Mutational analysis of a minibinder designed against a DUF1795 domain-containing protein

The target is a DUF1795 domain-containing protein from Alphaproteobacteria.

Target sequence: MVKLAADPPQGWHDKTMIVYSAPHEPGRAMAPNMVISRDALLEGESFREYCNRQIETFRSNLPQFNRESEGYGRSHERDAFQIQFTWRSAAGLLRQRVFFIATGTQVVVNYAVTAAADDFAAYEPAFERGLASLRIDAPPAAAAGMH

Starting minibinder sequence: MSRAERIVAEAMEQFGIESVRFEKDGRNYRAYVDDDGEFHAIADVEDAPLHAELRDPDQKNANIALMFLMSIIHGLDLDD

Predicted complex (target, then binder):
């Protein structure tokens, strides 16, 4: 796998999204996949308010949305929220797990994994390894205690 | 309209996306819904960064809508 990185001009916006998918297989409705992106808090919005706004969007927009688990915690040494759910898409019943990871700025990292509902369990280890491999920033915390 | 195109069109409607440009399997695509509500998909458009236009430009869930659309698109075999 060739990995790419570049330094954009100062003030340019990063519009990239990272997508990985398993190979398509005959008879499978949906190739398991990972989508990683950046989102932004609204002005004055807390991380918890952001997560609540996104969950309400899922509930109101996704046909047959069925929440399976959710919770706040830590990921990548940051505040994080995860939610797992099923919903009825035109491609069939899907299961998704979505992580929101706070950065201490207006940016919220989104990590979403998807598979057909009956396939998800088989890919769960790969999804967990993908999340663990995600790199978000350089370590900022050394300045606080190192005079 | 192929099965894949119908699924993408339905997802775009569900997520409030009027047009999207994306790369999949080394090809550049543009998919959009015209003023009459009809879906169009064009492969091999000129290179453009990932981009989406929303039905409501004040939509507060734009990024998550795009993420779900990309999950659907990259889960499909577009040649089906």

All structures and binding effects described here are computed, and none is measured.

The first variant carries N63H, and predicted binding is essentially unchanged. Asn63, in the binder's second helix, hydrogen bonds to target Ser37 and Asn110 and lies against Asp39. Histidine keeps the Ser37 and Asp39 contacts but trades the Asn110 bond for one to the backbone of target Arg38. This polar site appears to accept either arrangement. The starting design remains the running best.

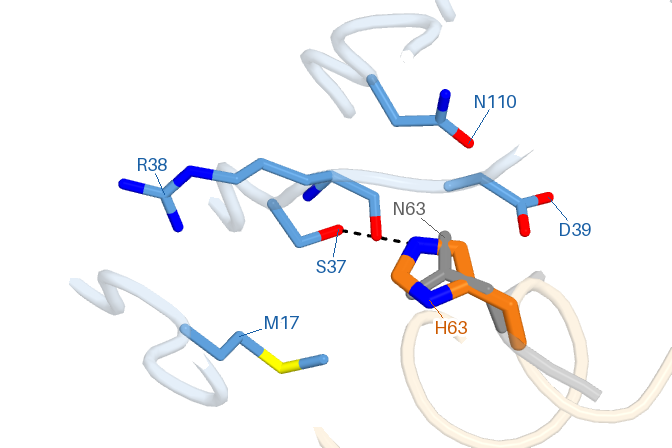
Close-up of N63H, with the old side chain in gray, the new one in orange and target Met17, Ser37, Arg38, Asp39 and Asn110 in blue. Only one of the repeated predictions is pictured each time, with dashes for its possible hydrogen bonds; the description keeps to bonds found in a majority of the models.

With E10I and L50A together, predicted affinity stays about level. In the binder's first helix, isoleucine rests on target Ala90 as Glu10 does, suggesting that this contact needs no charge. Binder Leu50, in a loop, touches target Met17, and alanine gives up that contact at no evident net cost. Neither mutation is kept.

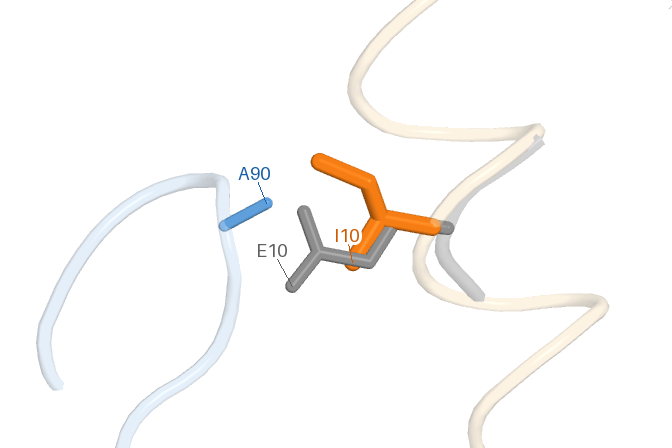
Close-up of E10I beside target Ala90.

Combining L50R with I72A sharply reduces predicted binding. The calculation cannot place this variant reliably, so its contacts are unknown. In the running best, binder Leu50 meets target Met17, and Ile72 of the second helix lies against target Trp87. A charge beside methionine or the loss of hydrophobic bulk beside tryptophan could each be responsible. The pair is discarded.

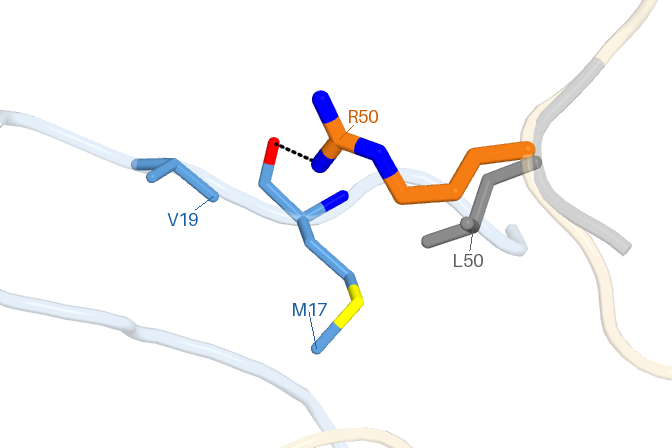
Close-up of L50R with target Met17 and Val19.

F15L leaves predicted binding about the same. Phe15, in the binder's first helix, contacts target Leu62 and Trp87, whereas leucine reaches only Trp87. Neighboring binder Gln14 gains hydrogen bonds to the backbone of target Arg88 and Ala90, which may offset the lost packing. An aromatic ring seems dispensable here, but the running best retains Phe15.

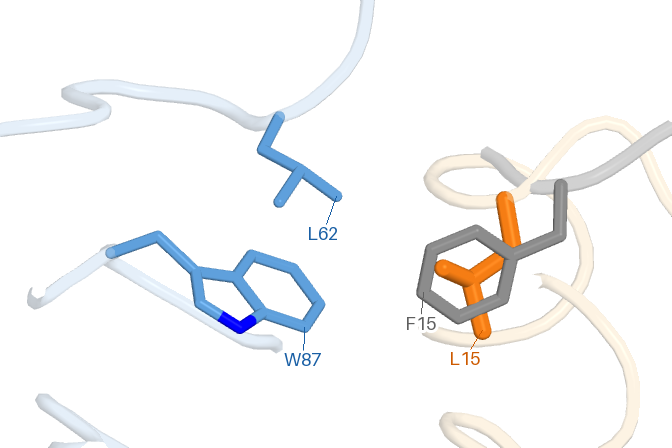
Close-up of F15L with target Leu62 and Trp87.

Predicted affinity falls with I64H. Ile64, in the binder's second helix, sits against target Gln54, Phe58 and Phe100. Histidine keeps these neighbors and adds hydrogen bonds to target Gln54 and Asn110, while binder Phe68 loses contact with target Phe85. The new bonds probably fail to repay the cost of burying a polar ring beside phenylalanines. The mutation is dropped.

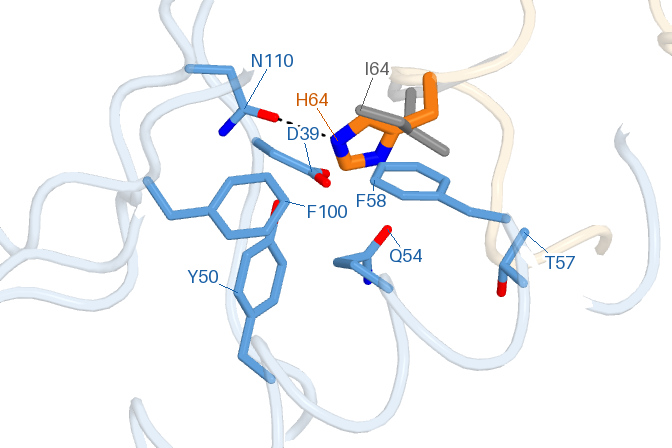
Close-up of I64H among target residues including Gln54, Phe58, Phe100 and Asn110.

The pair E10M and Q14S has little effect on predicted binding. Methionine takes over the contact of binder Glu10 with target Ala90. Gln14, also in the first helix, rests on target Pro63, while the shorter serine only grazes target Asn61 and Pro63. These loop contacts appear tolerant of changes in side chain, and the running best stays as it is.

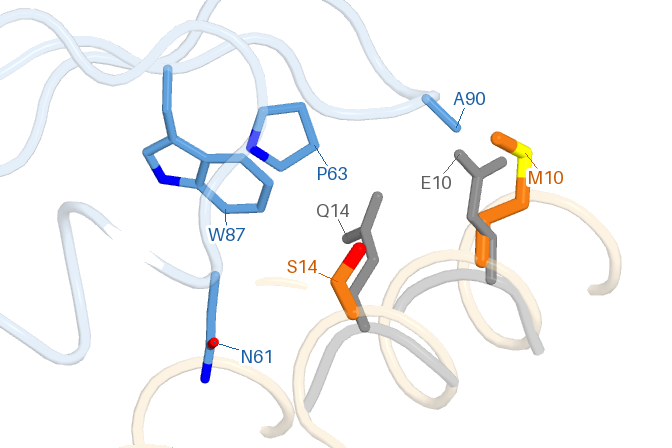
Close-up of Q14S and E10M with target Asn61, Pro63, Trp87 and Ala90.

A variant with F15Y and L50I is disfavored by the calculation and is set aside. Isoleucine preserves the contact of binder Leu50 with target Met17. Tyrosine at binder position 15 still meets target Leu62 but loses Trp87, the partner that leucine retains in F15L. Its hydroxyl may suit this hydrophobic patch poorly, although the variant does not separate the two mutations.

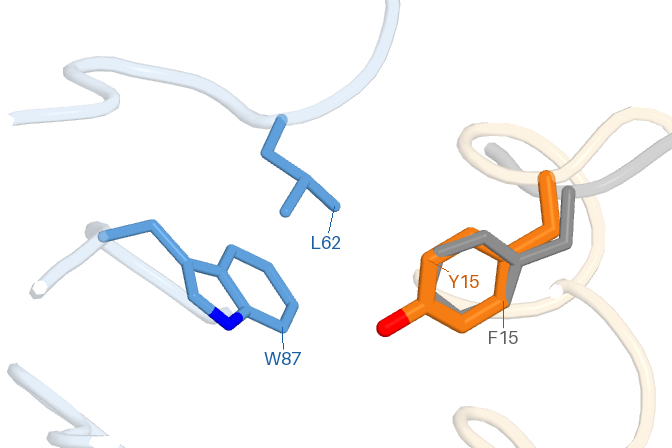
Close-up of F15Y with target Leu62 and Trp87.

For I72N, predicted affinity falls steeply, and the complex is too uncertain to assign contacts. Binder Ile72 ordinarily presents a branched hydrocarbon to the ring of target Trp87. Asparagine offers less nonpolar surface and an amide that needs hydrogen-bond partners. Because this mutation stands alone, it points to position 72 as an important hydrophobic anchor. Ile72 is retained.

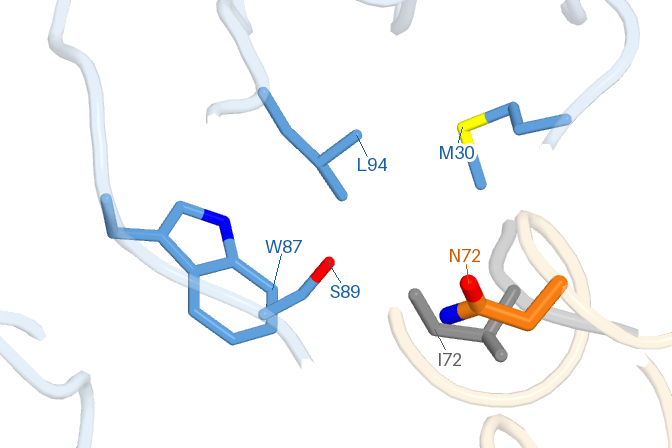
Close-up of I72N with target Met30, Trp87, Ser89 and Leu94.

When F68H is paired with G75P, predicted binding is greatly reduced, again without a dependable model of the complex. Phe68, in the binder's second helix, occupies a pocket formed by target Phe58, Leu62, Phe85 and Gln96. Binder Gly75, at the end of that helix, makes a backbone hydrogen bond with target Ala31. Histidine makes the pocket residue more polar, and proline restricts the backbone and removes its amide hydrogen. Either could be damaging, and neither is kept.

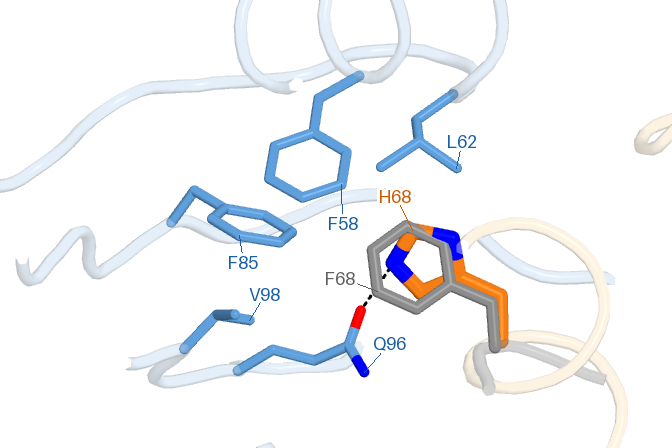
Close-up of F68H with target Phe58, Leu62, Phe85, Gln96 and Val98.

L50V with F68Y lowers predicted affinity. Valine at binder position 50 only brushes target Lys15 and Met17, while tyrosine keeps the pocket contacts of binder Phe68. Since the earlier variant containing L50A tolerates the loss of Met17, the likelier cause is a hydroxyl placed in a largely nonpolar pocket, though this is not tested alone. Both mutations are left behind.

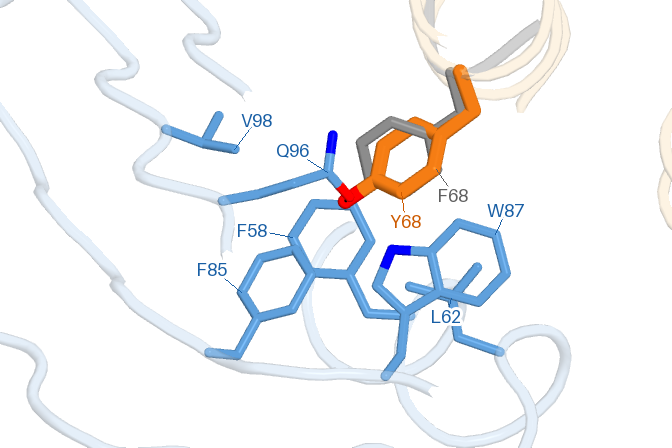
Close-up of F68Y with target Phe58, Leu62, Phe85, Trp87, Gln96 and Val98.

The calculation strongly disfavors I64R combined with I72V. Arginine at binder position 64 hydrogen bonds to target Gln54 and Asn110, as histidine does, but brings a charge alongside Phe58 and Phe100. Valine at binder position 72 still touches target Trp87 with one carbon fewer. Binder Met67 and Phe68 also lose target Ala112 and Phe85, respectively. A buried charge and a smaller anchor may both contribute, and the running best keeps both isoleucines.

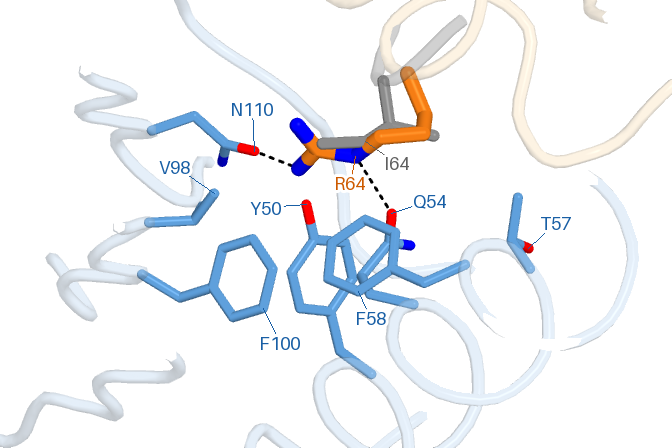
Close-up of I64R among target residues including Gln54, Phe58, Phe100 and Asn110.

F68A alone reduces predicted binding. Alanine makes no lasting contact with the target, so the packing of binder Phe68 against target Phe58, Leu62, Phe85 and Gln96 disappears. The result suggests that this pocket needs a side chain large enough to fill it. The mutation is not adopted.

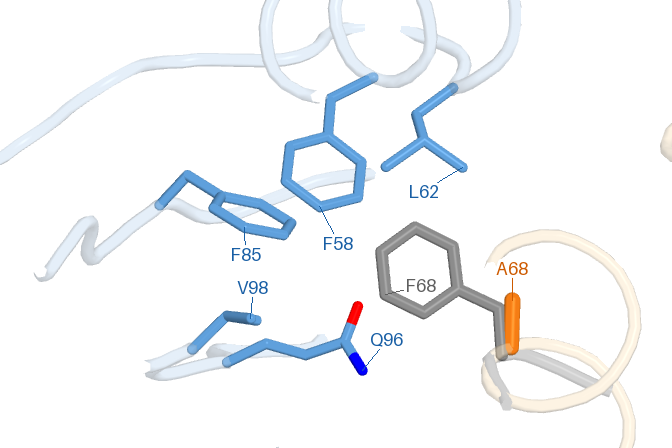
Close-up of F68A with target Phe58, Leu62, Phe85, Gln96 and Val98.

Two mutations in binder loops, N61Y and L76H, together lower predicted affinity. Tyrosine lies against target Thr57, as binder Asn61 does. Histidine replaces the backbone hydrogen bond from binder Leu76 to target His24 with a bond to the backbone of target Ala29 and packing against Met30. Binder Ile64 loses target Gln54 and Phe100, but it also does so in neutral variants, so the contacts give no clear explanation. The pair is dropped.

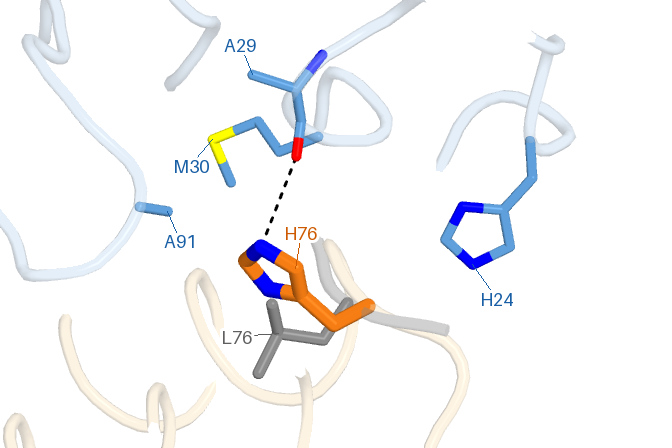
Close-up of L76H with target His24, Ala29, Met30 and Ala91.

Predicted binding is reduced when K24Q accompanies I64N. Lys24, in the binder's first strand, hydrogen bonds to target His24, and glutamine finds no steady partner. Asparagine at binder position 64 bonds to target Gln54 but abandons Phe58 and Phe100. Although its share of the effect is not isolated, it fits the pattern of polar residues faring poorly at this position. The starting design is still the running best.

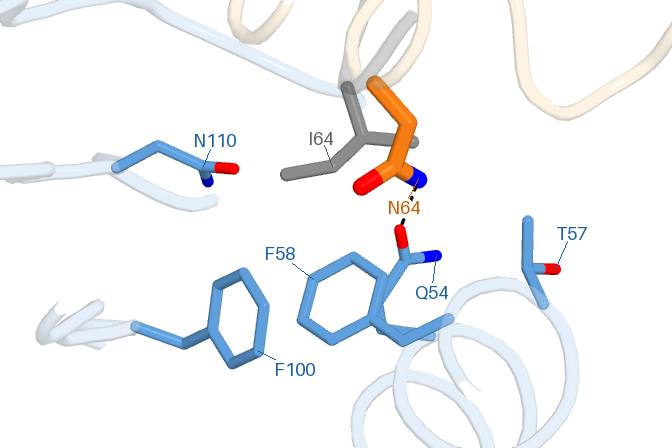
Close-up of I64N with target Gln54, Thr57, Phe58, Phe100 and Asn110.

With Q14R and F68M, predicted affinity rises. Arginine keeps the contact of binder Gln14 with target Pro63 and adds a hydrogen bond to the backbone of target Asn61. Methionine at binder position 68 retains target Phe58, Leu62 and Gln96 and exchanges Phe85 for Trp87. The binder's own Asn61 also gains a bond to target Gln54. A longer hydrogen-bond donor and a flexible, nonpolar pocket residue are both plausible benefits, but neither can be credited alone. This variant becomes the running best.

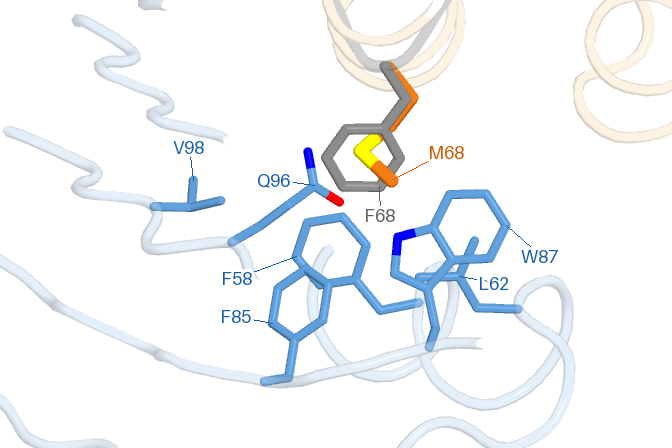
Close-up of F68M with target Phe58, Leu62, Phe85, Trp87, Gln96 and Val98.

Adding P49G improves predicted binding. Neither proline nor glycine at this binder loop position makes steady contact with the target, and the hydrogen bonds from binder Lys24 and Leu76 to target His24 are lost. The contacts therefore do not explain the gain, though a more flexible loop might let the binder settle differently. P49G joins Q14R and F68M in the running best.

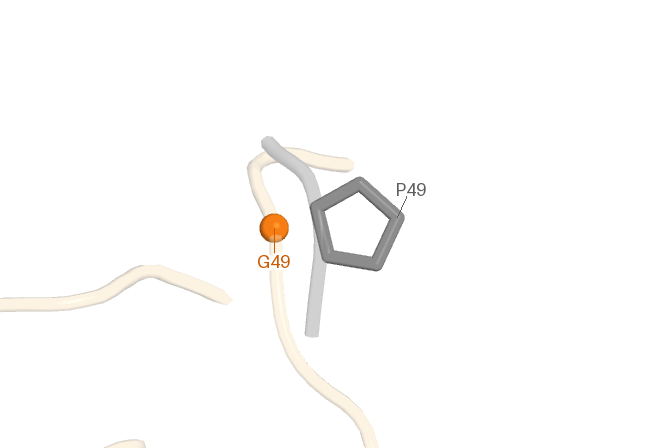
Close-up of P49G, with no target residue near enough to be drawn.

On this background, R14D with M67S causes a large fall in predicted affinity. Aspartate at binder position 14 still touches target Pro63 but cannot donate arginine's hydrogen bond to the target Asn61 backbone. Met67, in the binder's second helix, lies across target Val35, Ser37 and Asn110, whereas serine offers only a hydrogen bond to Ser37. The lost bond and the lost packing against the target's strands may both matter. Neither mutation is carried forward.

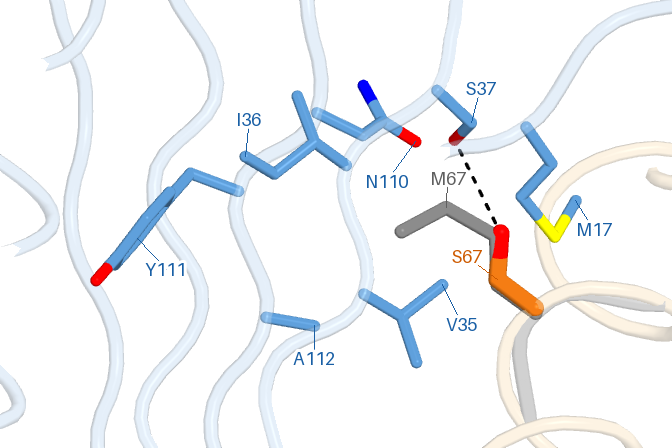
Close-up of M67S with target residues including Met17, Val35, Ser37, Asn110 and Ala112.

K60R with S71A leaves predicted binding effectively unchanged. Arginine preserves the backbone hydrogen bond from binder loop residue Lys60 to target Arg53, but loses contact with target Leu42 and puts its positive charge near that of Arg53. In the second helix, alanine preserves the backbone bond from binder Ser71 to target Asn33. Such bonds do not depend on a particular side chain, which may explain the tolerance. The running best is retained.

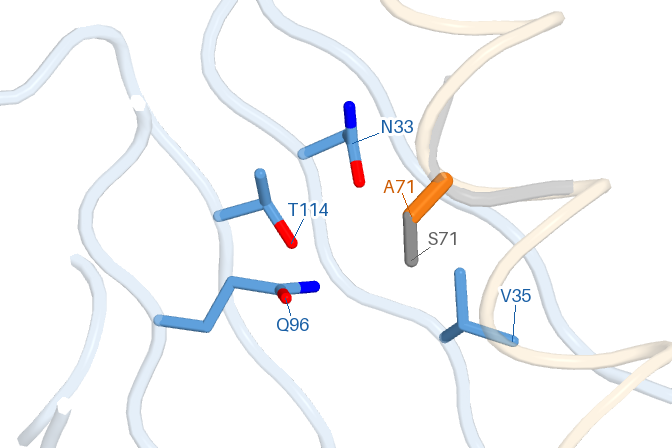
Close-up of S71A with target Asn33, Val35, Gln96 and Thr114.

The best design overall carries Q14R, P49G and F68M. Its predicted binding is greatly improved over the starting design, and its interface is modelled with confidence.

Final minibinder sequence: MSRAERIVAEAMERFGIESVRFEKDGRNYRAYVDDDGEFHAIADVEDAGLHAELRDPDQKNANIALMMLMSIIHGLDLDD

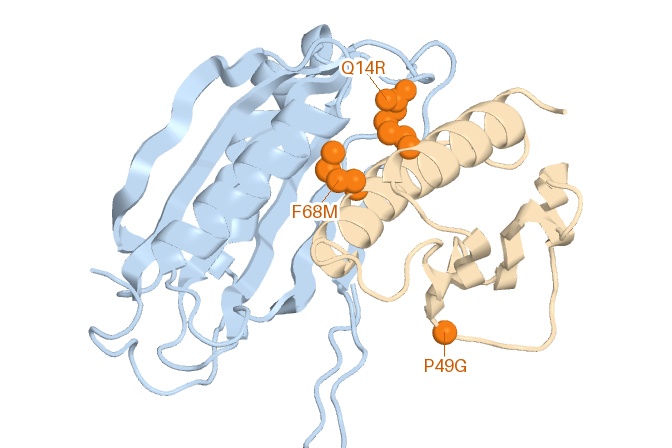
The whole final complex, with the target in pale blue, the binder in pale orange and the side chains that differ from the start as orange spheres.

Against this target, the predictions favor a binder whose second helix presents well-fitted hydrophobic side chains. Isoleucine is preferred at position 64, against target Phe58 and Phe100, and at position 72, against target Trp87. Position 68 calls for a sizeable nonpolar residue beside target Phe58, Leu62 and Gln96, with methionine in the best design. Binder Met67 covers target Val35, Ser37 and Asn110, although its importance is inferred only from a paired change. In the first helix, position 15 accepts phenylalanine or leucine against target Trp87.

Around this core, the calculation favors arginine at binder position 14, reaching the target Asn61 backbone, at least in combination with Met68. It also favors glycine at binder position 49 for reasons that remain unclear. Position 63 accepts asparagine or histidine as a partner for target Ser37, and binder Lys60, Ser71 and Gly75 supply backbone hydrogen bonds to target Arg53, Asn33 and Ala31. Binder position 10 appears permissive, and the hydrogen bonds to target His24 appear dispensable.

The clearest changes to avoid, according to the predictions, are polar residues at binder positions 64 and 72 and truncation at 68. Paired mutations also caution against polar groups at 15 and 68, smaller side chains at 67 and 72, aspartate at 14 and proline at 75. In the variants examined, new hydrogen bonds within the hydrophobic core do not make up for the nonpolar side chains they replace.